The target was a mechanosensitive ion channel from Methanoculleus, possibly a single domain of it.

Target sequence: MVTLPNSKVSSSVIVNYALPDVKLKIKIPISAAYGSDIKRVKEILIEIGCEAAARSKYVLSDPAPSAYFLEFGASSLDFMLIIWARAFNLAWDVQDYVNTRVYERFAEEGIEIPFPQMDVHMRE

Starting binder sequence: SNEELEKELKKANLSDEEKKFAREVFKKLMKRYAGAIERLKNAKTKDEKSDIRKKIMKQASKYLKKIQEENGKEEAVLVVFRGFARLLKKEAQ

Predicted complex (target, then binder):
């Protein structure tokens, strides 16, 4: 099954030559394999969000990044990292940075990135 | 401590000027958060340590963002941040 990105990204936003005082929420979905330490995953996500904010003039440090464990997914533990930015057109760049850092940090910490599974369950 | 920063400096491709800057800023972080680091060391539970670490990292991110805005040197600031995160993980031990 193809999972589409969070549709919160609105095509109706007039492109971000937009007002400098606008704060835009960037929602980045992240998944970890079952068995992962949920609190540690959230901690890592917060650290990565803080990294993004510290190095970029467009990613805000206030509001601070937030990380949520959303649900027990079909084949993964599903999380959301929320970062705030002044420029919406940076969402892909920020998501690329975050996903790359998640890959590196999960490898470092022994946290597995889940593979999608077929929706057909073996009867147990 | 400087040990955790030096590990990150080894990985980084920074000029000598940028390394000097990173060391100066790291010292400032250590002084600025000395009290919070002490609370982290003395916390009794894993959950308390995690909460304290997250709070310090959020505050450090704001501080380092101001440093980056005043000085540029984006890669040096990133190295400082990563070294500080390593230090906090070690101190939470």
């Amino acid at each position: 099954m193809v999972t589409l990105p969070n549709s919160k990204v609105s095509s109706s936003v007039i492109v971000n030559y937009a007002l400098p005082d606008v704060k835009l929420k960037i929602k980045i979905p992240i998944s970890a394999a079952y068995g992962s330490d949920i609190k540690r995953v959230k901690e890592i996500l917060i650290e990565i969000g803080c990294e993004a904010a510290a190095r970029s003039k467009y990613v805000l440090s206030d509001p601070a990044p937030s990380a949520y464990f959303l649900e027990f997914g079909a084949s993964s533990l599903d999380f959301m990292l929320i970062i705030w930015a002044r420029a919406f057109n940076l969402a892909w760049d920020v998501q690329d940075y975050v996903n790359t850092r998640v890959y590196e940090r999960f490898a470092e910490e022994g946290i597995e990135i889940p593979f999608p599974q077929m929706d057909v369950h073996m009867r147990e | 401590s400087n040990e955790e920063l030096e590990k990150e400096l080894k990985k980084a491709n920074l000029s000598d000027e940028e390394k000097k800057f990173a060391r100066e800023v790291f010292k400032k972080l250590m002084k600025r958060y000395a009290g919070a680091i002490e609370r982290l060391k003395n916390a009794k539970t894993k959950d308390e340590k995690s909460d304290i670490r997250k709070k310090i990292m959020k505050q450090a991110s704001k501080y380092l963002k101001k440093i980056q805005e005043e000085n540029g040197k984006e890669e040096a600031v990133l190295v400082v941040f990563r070294g500080f995160a390593r230090l906090l993980k070690k101190e939470a031990q």

All structures were predicted, and every statement about binding rests on a computed assessment of those interfaces, not on measurement.

## Design 1

With p.Lys7Ala + p.Met57Leu + p.Lys89Arg in the binder, predicted affinity rose sharply. The starting design had no reliable placement on the target. Now Leu57, in the binder's third helix, packed against target Glu47, while Arg89, in the fourth, formed a salt bridge with that glutamate despite the like charge of target Arg105 nearby. Ala7 made no consistent contact. No single change could be credited, and all three were carried forward as the running best.

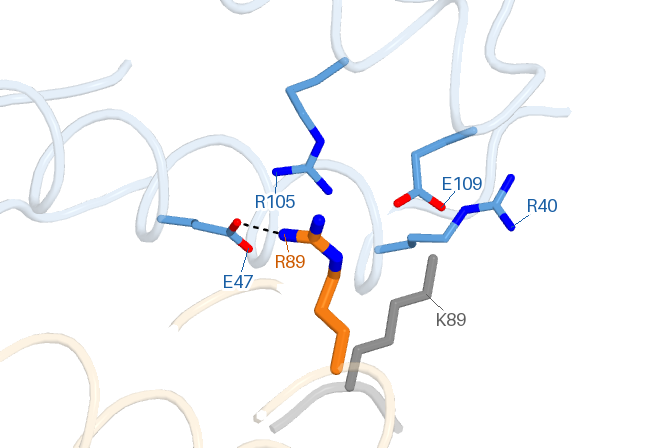
The p.Lys89Arg change near target Arg40, Glu47, Arg105 and Glu109, with the old side chain gray, the new one orange and target residues blue. In every panel, a dashed line is a polar contact in that particular model; only those that persist from model to model count as bonds in the text.

## Design 2

The combination p.Lys46Arg + p.Arg53Gln + p.Leu57Glu was computed to be strongly unfavorable, leaving no dependable binding mode. Binder Lys46 had only grazed target Lys39, but Arg53 had formed salt bridges with target Glu43 and Glu47. Removing that positive charge while placing a carboxylate at 57, beside Glu47, plausibly turned attraction into repulsion.

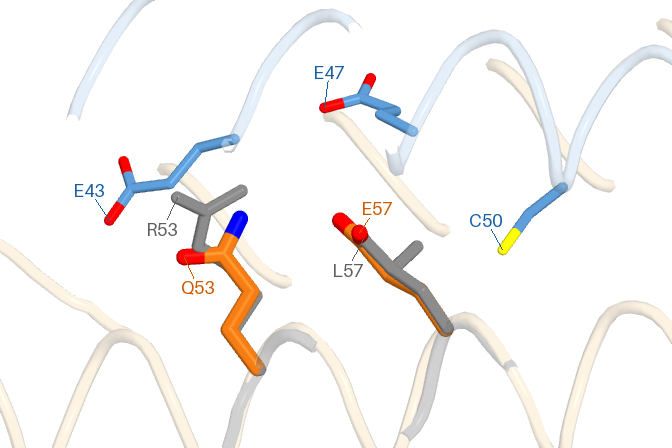
The p.Leu57Glu and p.Arg53Gln changes, overlaid on the earlier pose, with target Glu43, Glu47 and Cys50.

## Design 3

Predicted affinity fell steeply with p.Arg53Met + p.Phe81Val, and the binder could not be placed with confidence. Methionine could not keep Arg53's salt bridges, and valine was probably too short to replace the Phe81 ring against target Cys50, Glu51 and Ala54. Either loss could have been responsible.

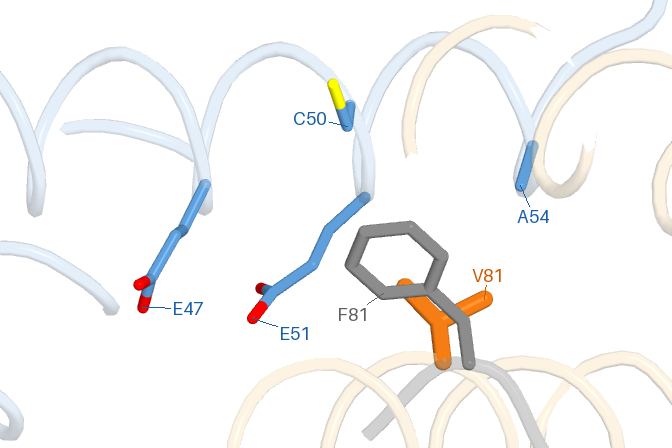
The p.Phe81Val change with target Glu47, Cys50, Glu51 and Ala54.

## Design 4

The single change p.Lys65His came out ahead in the prediction and became the running best. Histidine, in the third helix, kept lysine's hydrogen bonds to the backbone of target Ala53, Ser56 and Val59, and added packing against target loop residues Lys57 and Ser61. Its compact ring may have fitted this helix-to-loop turn better than a flexible chain. Binder Leu64 and Gln68 also gained packing on target Ala54 and Arg55, respectively, although binder Arg53 neared the like-charged target Arg40.

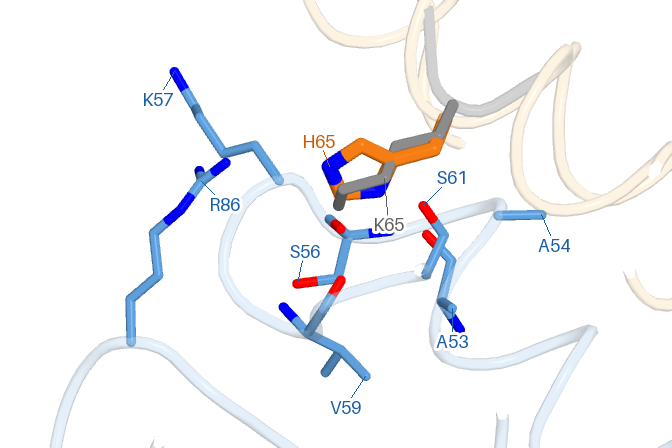
The p.Lys65His change with target Ala53, Ser56, Lys57, Val59 and Ser61.

## Design 5

Predicted affinity rose with p.Gln68Thr + p.Leu78Ala, and both were carried forward. Binder Gln68 had hydrogen-bonded to the backbone of target Lys57; threonine bonded to that of Ala54 instead, still packing on Arg55 and Ser56. Ala78 kept leucine's contact with target Arg55 but lost Glu51. Smaller side chains may have let the helices settle closer, since binder Val77 gained packing on target Ala54 and Arg55. Binder Lys11 also gained a salt bridge with target Glu108.

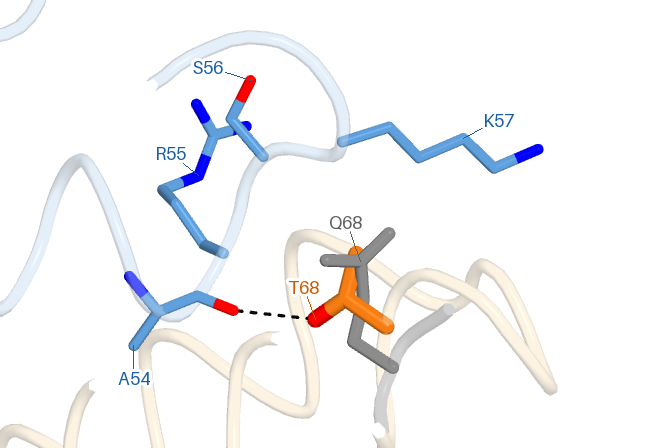
The p.Gln68Thr change with target Ala54, Arg55, Ser56 and Lys57.

## Design 6

The set p.Leu57Glu + p.Lys58Arg + p.Arg89Trp came out far behind in the prediction, without a credible docked arrangement. Binder Lys58 had rested on target Ala64, which arginine might also do. The likelier trouble lay at target Glu47, whose leucine neighbor became acidic while its Arg89 salt bridge was removed.

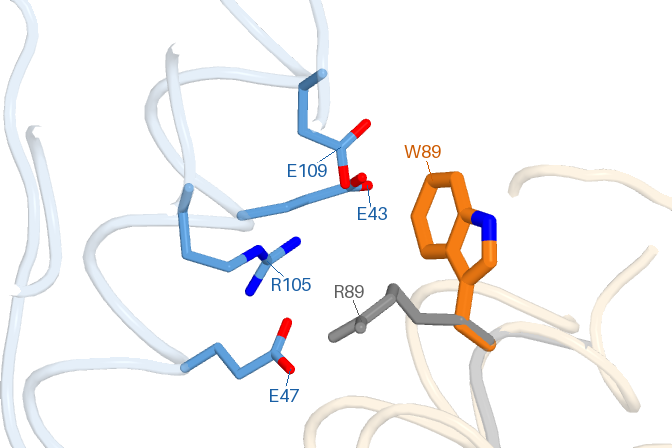
The p.Arg89Trp change, overlaid on the earlier pose, with target Glu43, Glu47, Arg105 and Glu109.

## Design 7

Predicted affinity held roughly level with p.Ser50Glu. Binder Ser50 had hydrogen-bonded to target Glu43. Glutamate packed there instead, bringing like charges together, and binder Arg53 lost its salt bridge to Glu43. The tolerance suggested that these Glu43 interactions were not decisive. The running best kept serine.

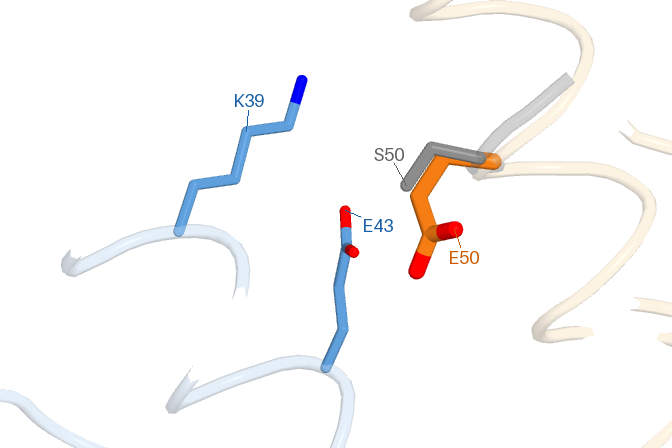
The p.Ser50Glu change with target Lys39 and Glu43.

## Design 8

The change p.Lys58Ser was computed to be about neutral and was not kept. Lysine had packed on target Ala64, whereas serine only brushed it and Cys50, so that packing apparently contributed little.

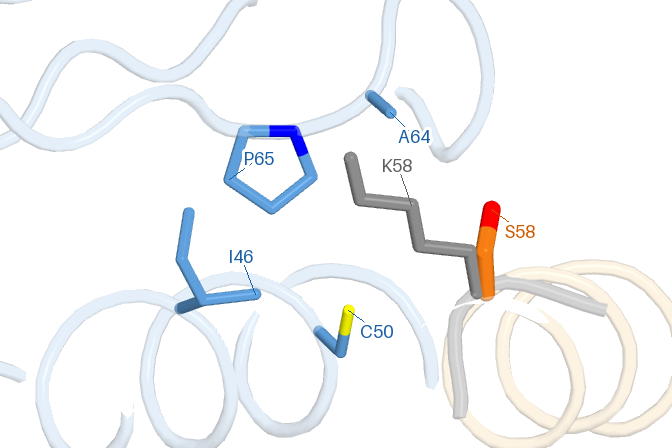
The p.Lys58Ser change with target Ile46, Cys50, Ala64 and Pro65.

## Design 9

With p.Val77Ala, the design came out about even with the running best. Valine's packing on target Ala54 and Arg55 dwindled to a light touch, and binder Ser61 lost its hydrogen bond to the Ala54 backbone. Neither interaction seemed essential, though valine stayed.

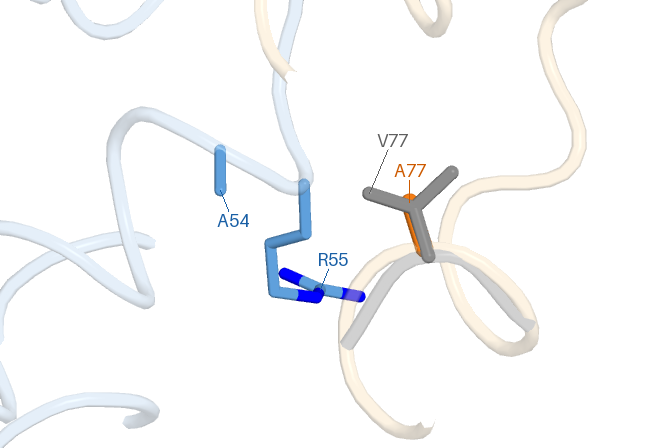
The p.Val77Ala change with target Ala54 and Arg55.

## Design 10

The pair p.Phe81Lys + p.Arg89Asp was computed to be highly unfavorable, and no trustworthy complex emerged. Binder Phe81 had lain across target Glu47, Cys50, Glu51 and Ala54, a surface that lysine would probably cover poorly. Aspartate at 89 reversed the charge that had paired with Glu47.

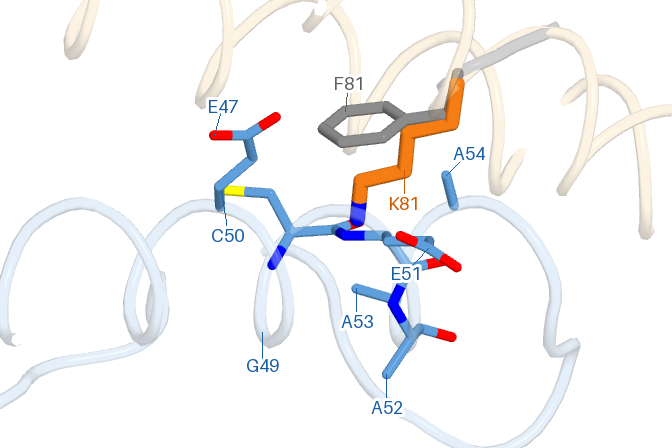
The p.Phe81Lys change, overlaid on the earlier pose, with target Glu47, Cys50, Glu51 and Ala54.

## Design 11

Predicted affinity was essentially unchanged by p.Lys19Arg, which was not retained. Neither side chain, in the binder's second helix, made lasting contact with the target.

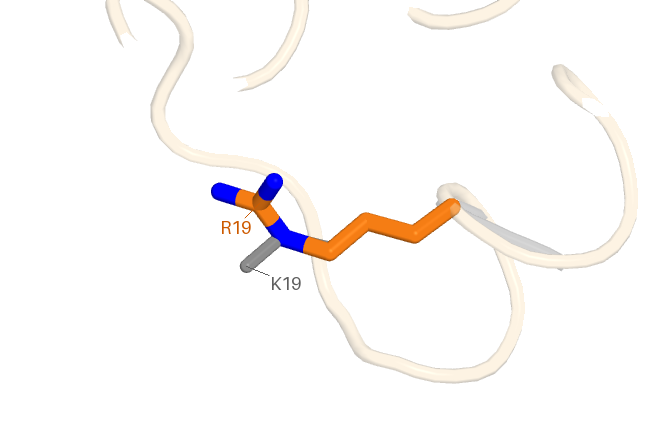
The p.Lys19Arg change, with no target residue close enough to draw.

## Design 12

With p.Val77Phe + p.Arg82Lys, predicted affinity dropped sharply and the binder's placement became uncertain. Phenylalanine may have been too bulky where valine met target Ala54 and Arg55. Binder Arg82 had formed a salt bridge with target Glu51, hydrogen-bonded to Tyr97 and packed on the like-charged Arg101. Lysine kept the charge but lacked the flat guanidinium group suited to such a network. The two effects could not be separated.

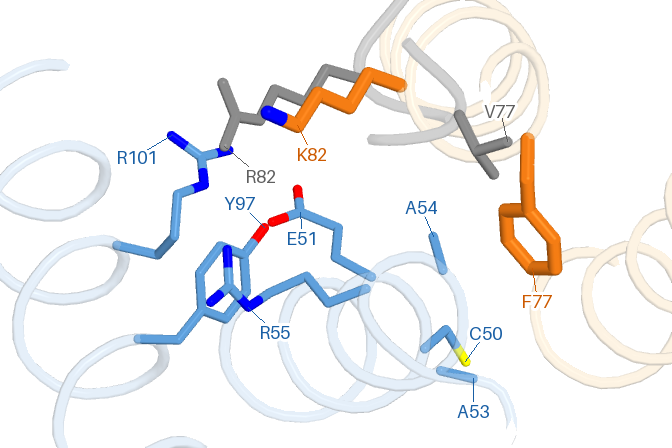
The p.Arg82Lys and p.Val77Phe changes with target Glu51, Ala54, Arg55, Tyr97 and Arg101.

## Design 13

The changes p.Lys58Glu + p.Lys62Ser were computed to be roughly neutral, leaving the running best in place. Glutamate packed on target Ala64 as lysine had, despite the reversed charge. Ser62 retained little of lysine's contact with target Ser61, and binder His65 stopped packing there too. This edge of the interface appeared permissive.

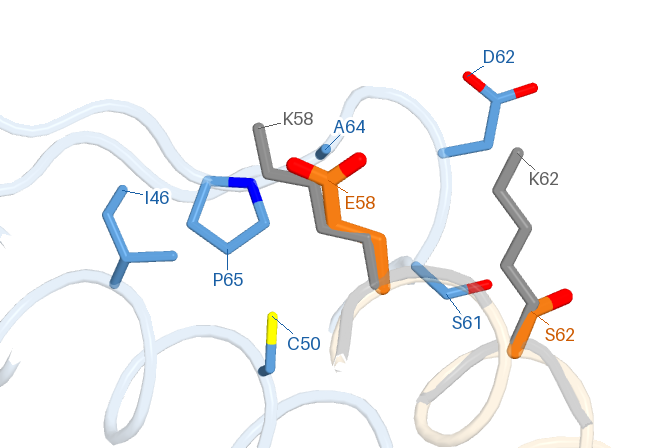
The p.Lys58Glu and p.Lys62Ser changes with target Ser61, Asp62, Ala64 and Pro65.

## Design 14

The combination p.Ala7Lys + p.Arg53Tyr + p.Lys55Gln came out level in the prediction and was not adopted. Binder positions 7 and 55 had no stable target contact before or after. Tyr53 replaced both of arginine's salt bridges with a hydrogen bond to target Glu47. Positive charge at 53 thus seemed dispensable here, pointing suspicion toward the accompanying changes in designs 2 and 3.

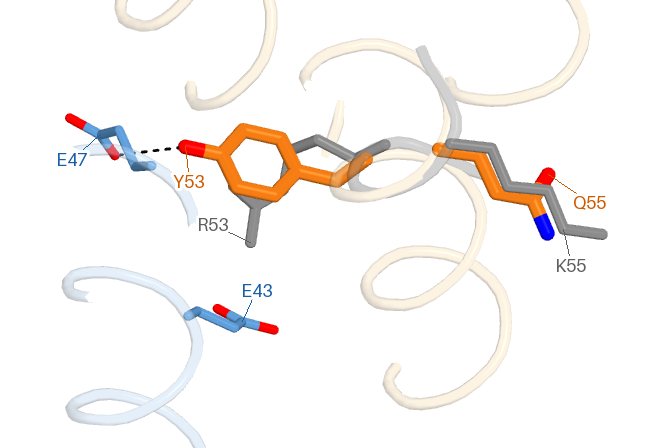
The p.Arg53Tyr and p.Lys55Gln changes with target Glu43 and Glu47.

## Design 15

Predicted affinity fell a long way with p.Ser50Asp + p.Phe81Ser + p.Arg89Gln, and no convincing pose remained. Aspartate put an acid where serine had bonded to target Glu43, but glutamate had been tolerated there. Losing the Phe81 ring and the Arg89 salt bridge to target Glu47 was the more probable cause.

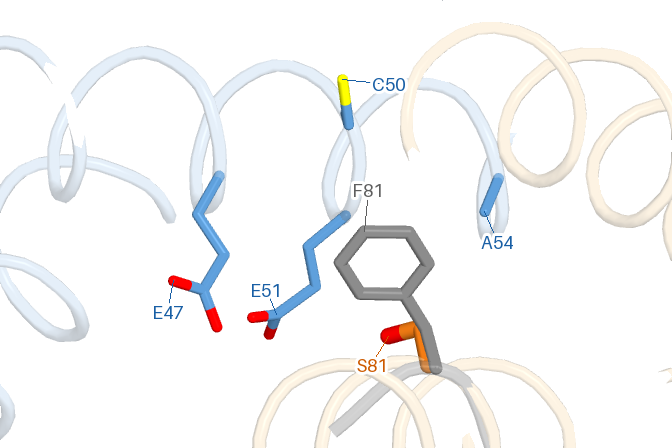
The p.Phe81Ser change, overlaid on the earlier pose, with target Glu47, Cys50, Glu51 and Ala54.

## Design 16

With p.Glu74Gln + p.Phe81Tyr, predicted affinity barely moved, and the running best stood. Gln74 still packed on target Arg55 and added a hydrogen bond to its backbone. Tyr81 preserved phenylalanine's packing and bonded to the backbone of target Glu47. Keeping the aromatic ring seemed to matter more than adding hydrogen bonds.

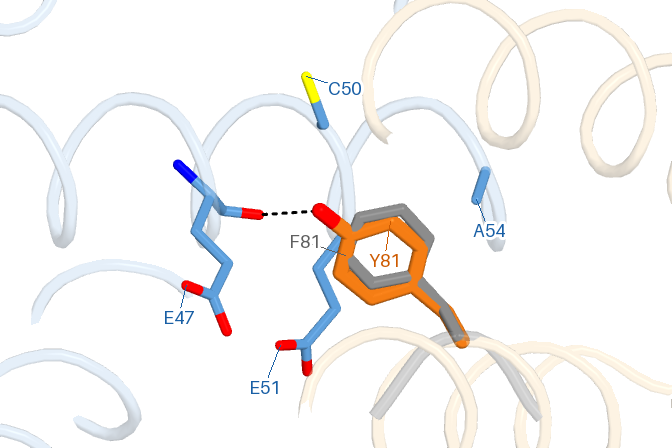
The p.Phe81Tyr change with target Glu47, Cys50, Glu51 and Ala54.

## Design 17

The charge reversal p.Glu74Arg was computed to make little difference and was not kept. Arginine packed on target Arg55 as glutamate had, despite the like charges, suggesting that charge mattered little at this fourth-helix position.

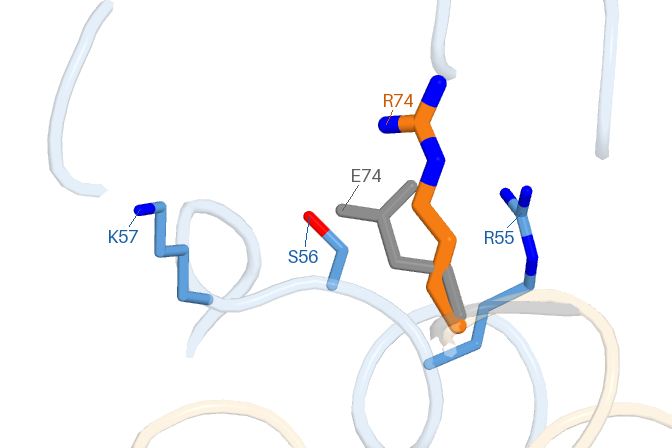
The p.Glu74Arg change with target Arg55, Ser56 and Lys57.

## Design 18

The set p.Lys58Ala + p.Ala78Leu + p.Arg82Ser came out behind in the prediction. Ala58 lost the packing on target Ala64, as serine had without penalty. Leu78 regained contact with target Glu51, but binder Val77 lost Arg55. Ser82 scarcely reached Glu51 and gave up arginine's salt bridge and its contacts with target Tyr97 and Arg101. That loss, the added bulk at 78, or both probably explained the decline.

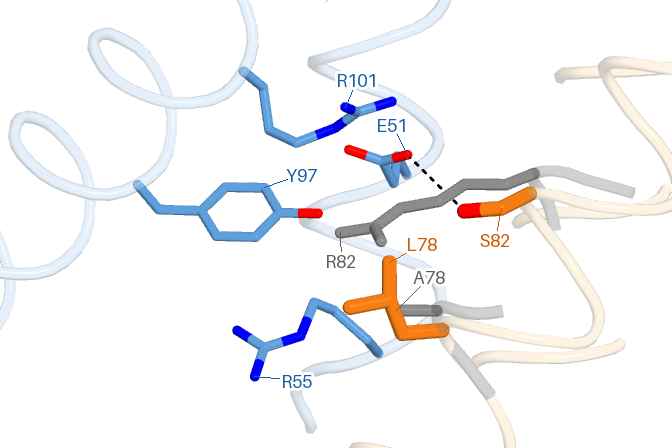
The p.Arg82Ser and p.Ala78Leu changes with target Glu51, Arg55, Tyr97 and Arg101.

## What the predictions favored

The best overall was design 5, carrying p.Lys7Ala + p.Met57Leu + p.Lys65His + p.Gln68Thr + p.Leu78Ala + p.Lys89Arg. It had a confidently modelled interface and came out far ahead of the start in the prediction.

Final binder sequence: SNEELEAELKKANLSDEEKKFAREVFKKLMKRYAGAIERLKNAKTKDEKSDIRKKILKQASKYLHKITEENGKEEAVAVVFRGFARLLRKEAQ

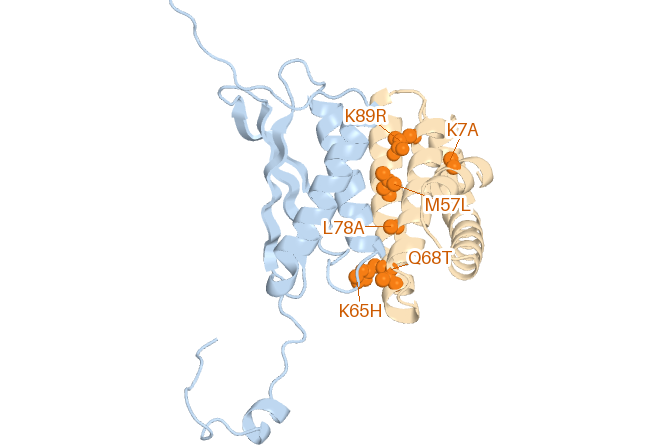
The final complex, with the target pale blue, the binder pale orange and side chains differing from the start as orange spheres.

The predictions favored a binder whose third and fourth helices lay against the target helix spanning Lys39 to Arg55 and the loop beyond it. They favored an aromatic ring at binder position 81 over target Cys50 and Ala54, with Leu57 and Arg89 at target Glu47, and Arg82 linking target Glu51 and Tyr97. Near the helix end, they preferred His65 for backbone hydrogen bonds and loop packing, together with compact residues at 68, 77 and 78. Binder position 53 accepted arginine or tyrosine, while 50, 58, 62 and 74 tolerated changes of charge.

The changes to avoid, each seen only in combination with others, were an acid at 57, a nonaromatic residue at 81, a bulky ring at 77, and loss of arginine at 82 or 89.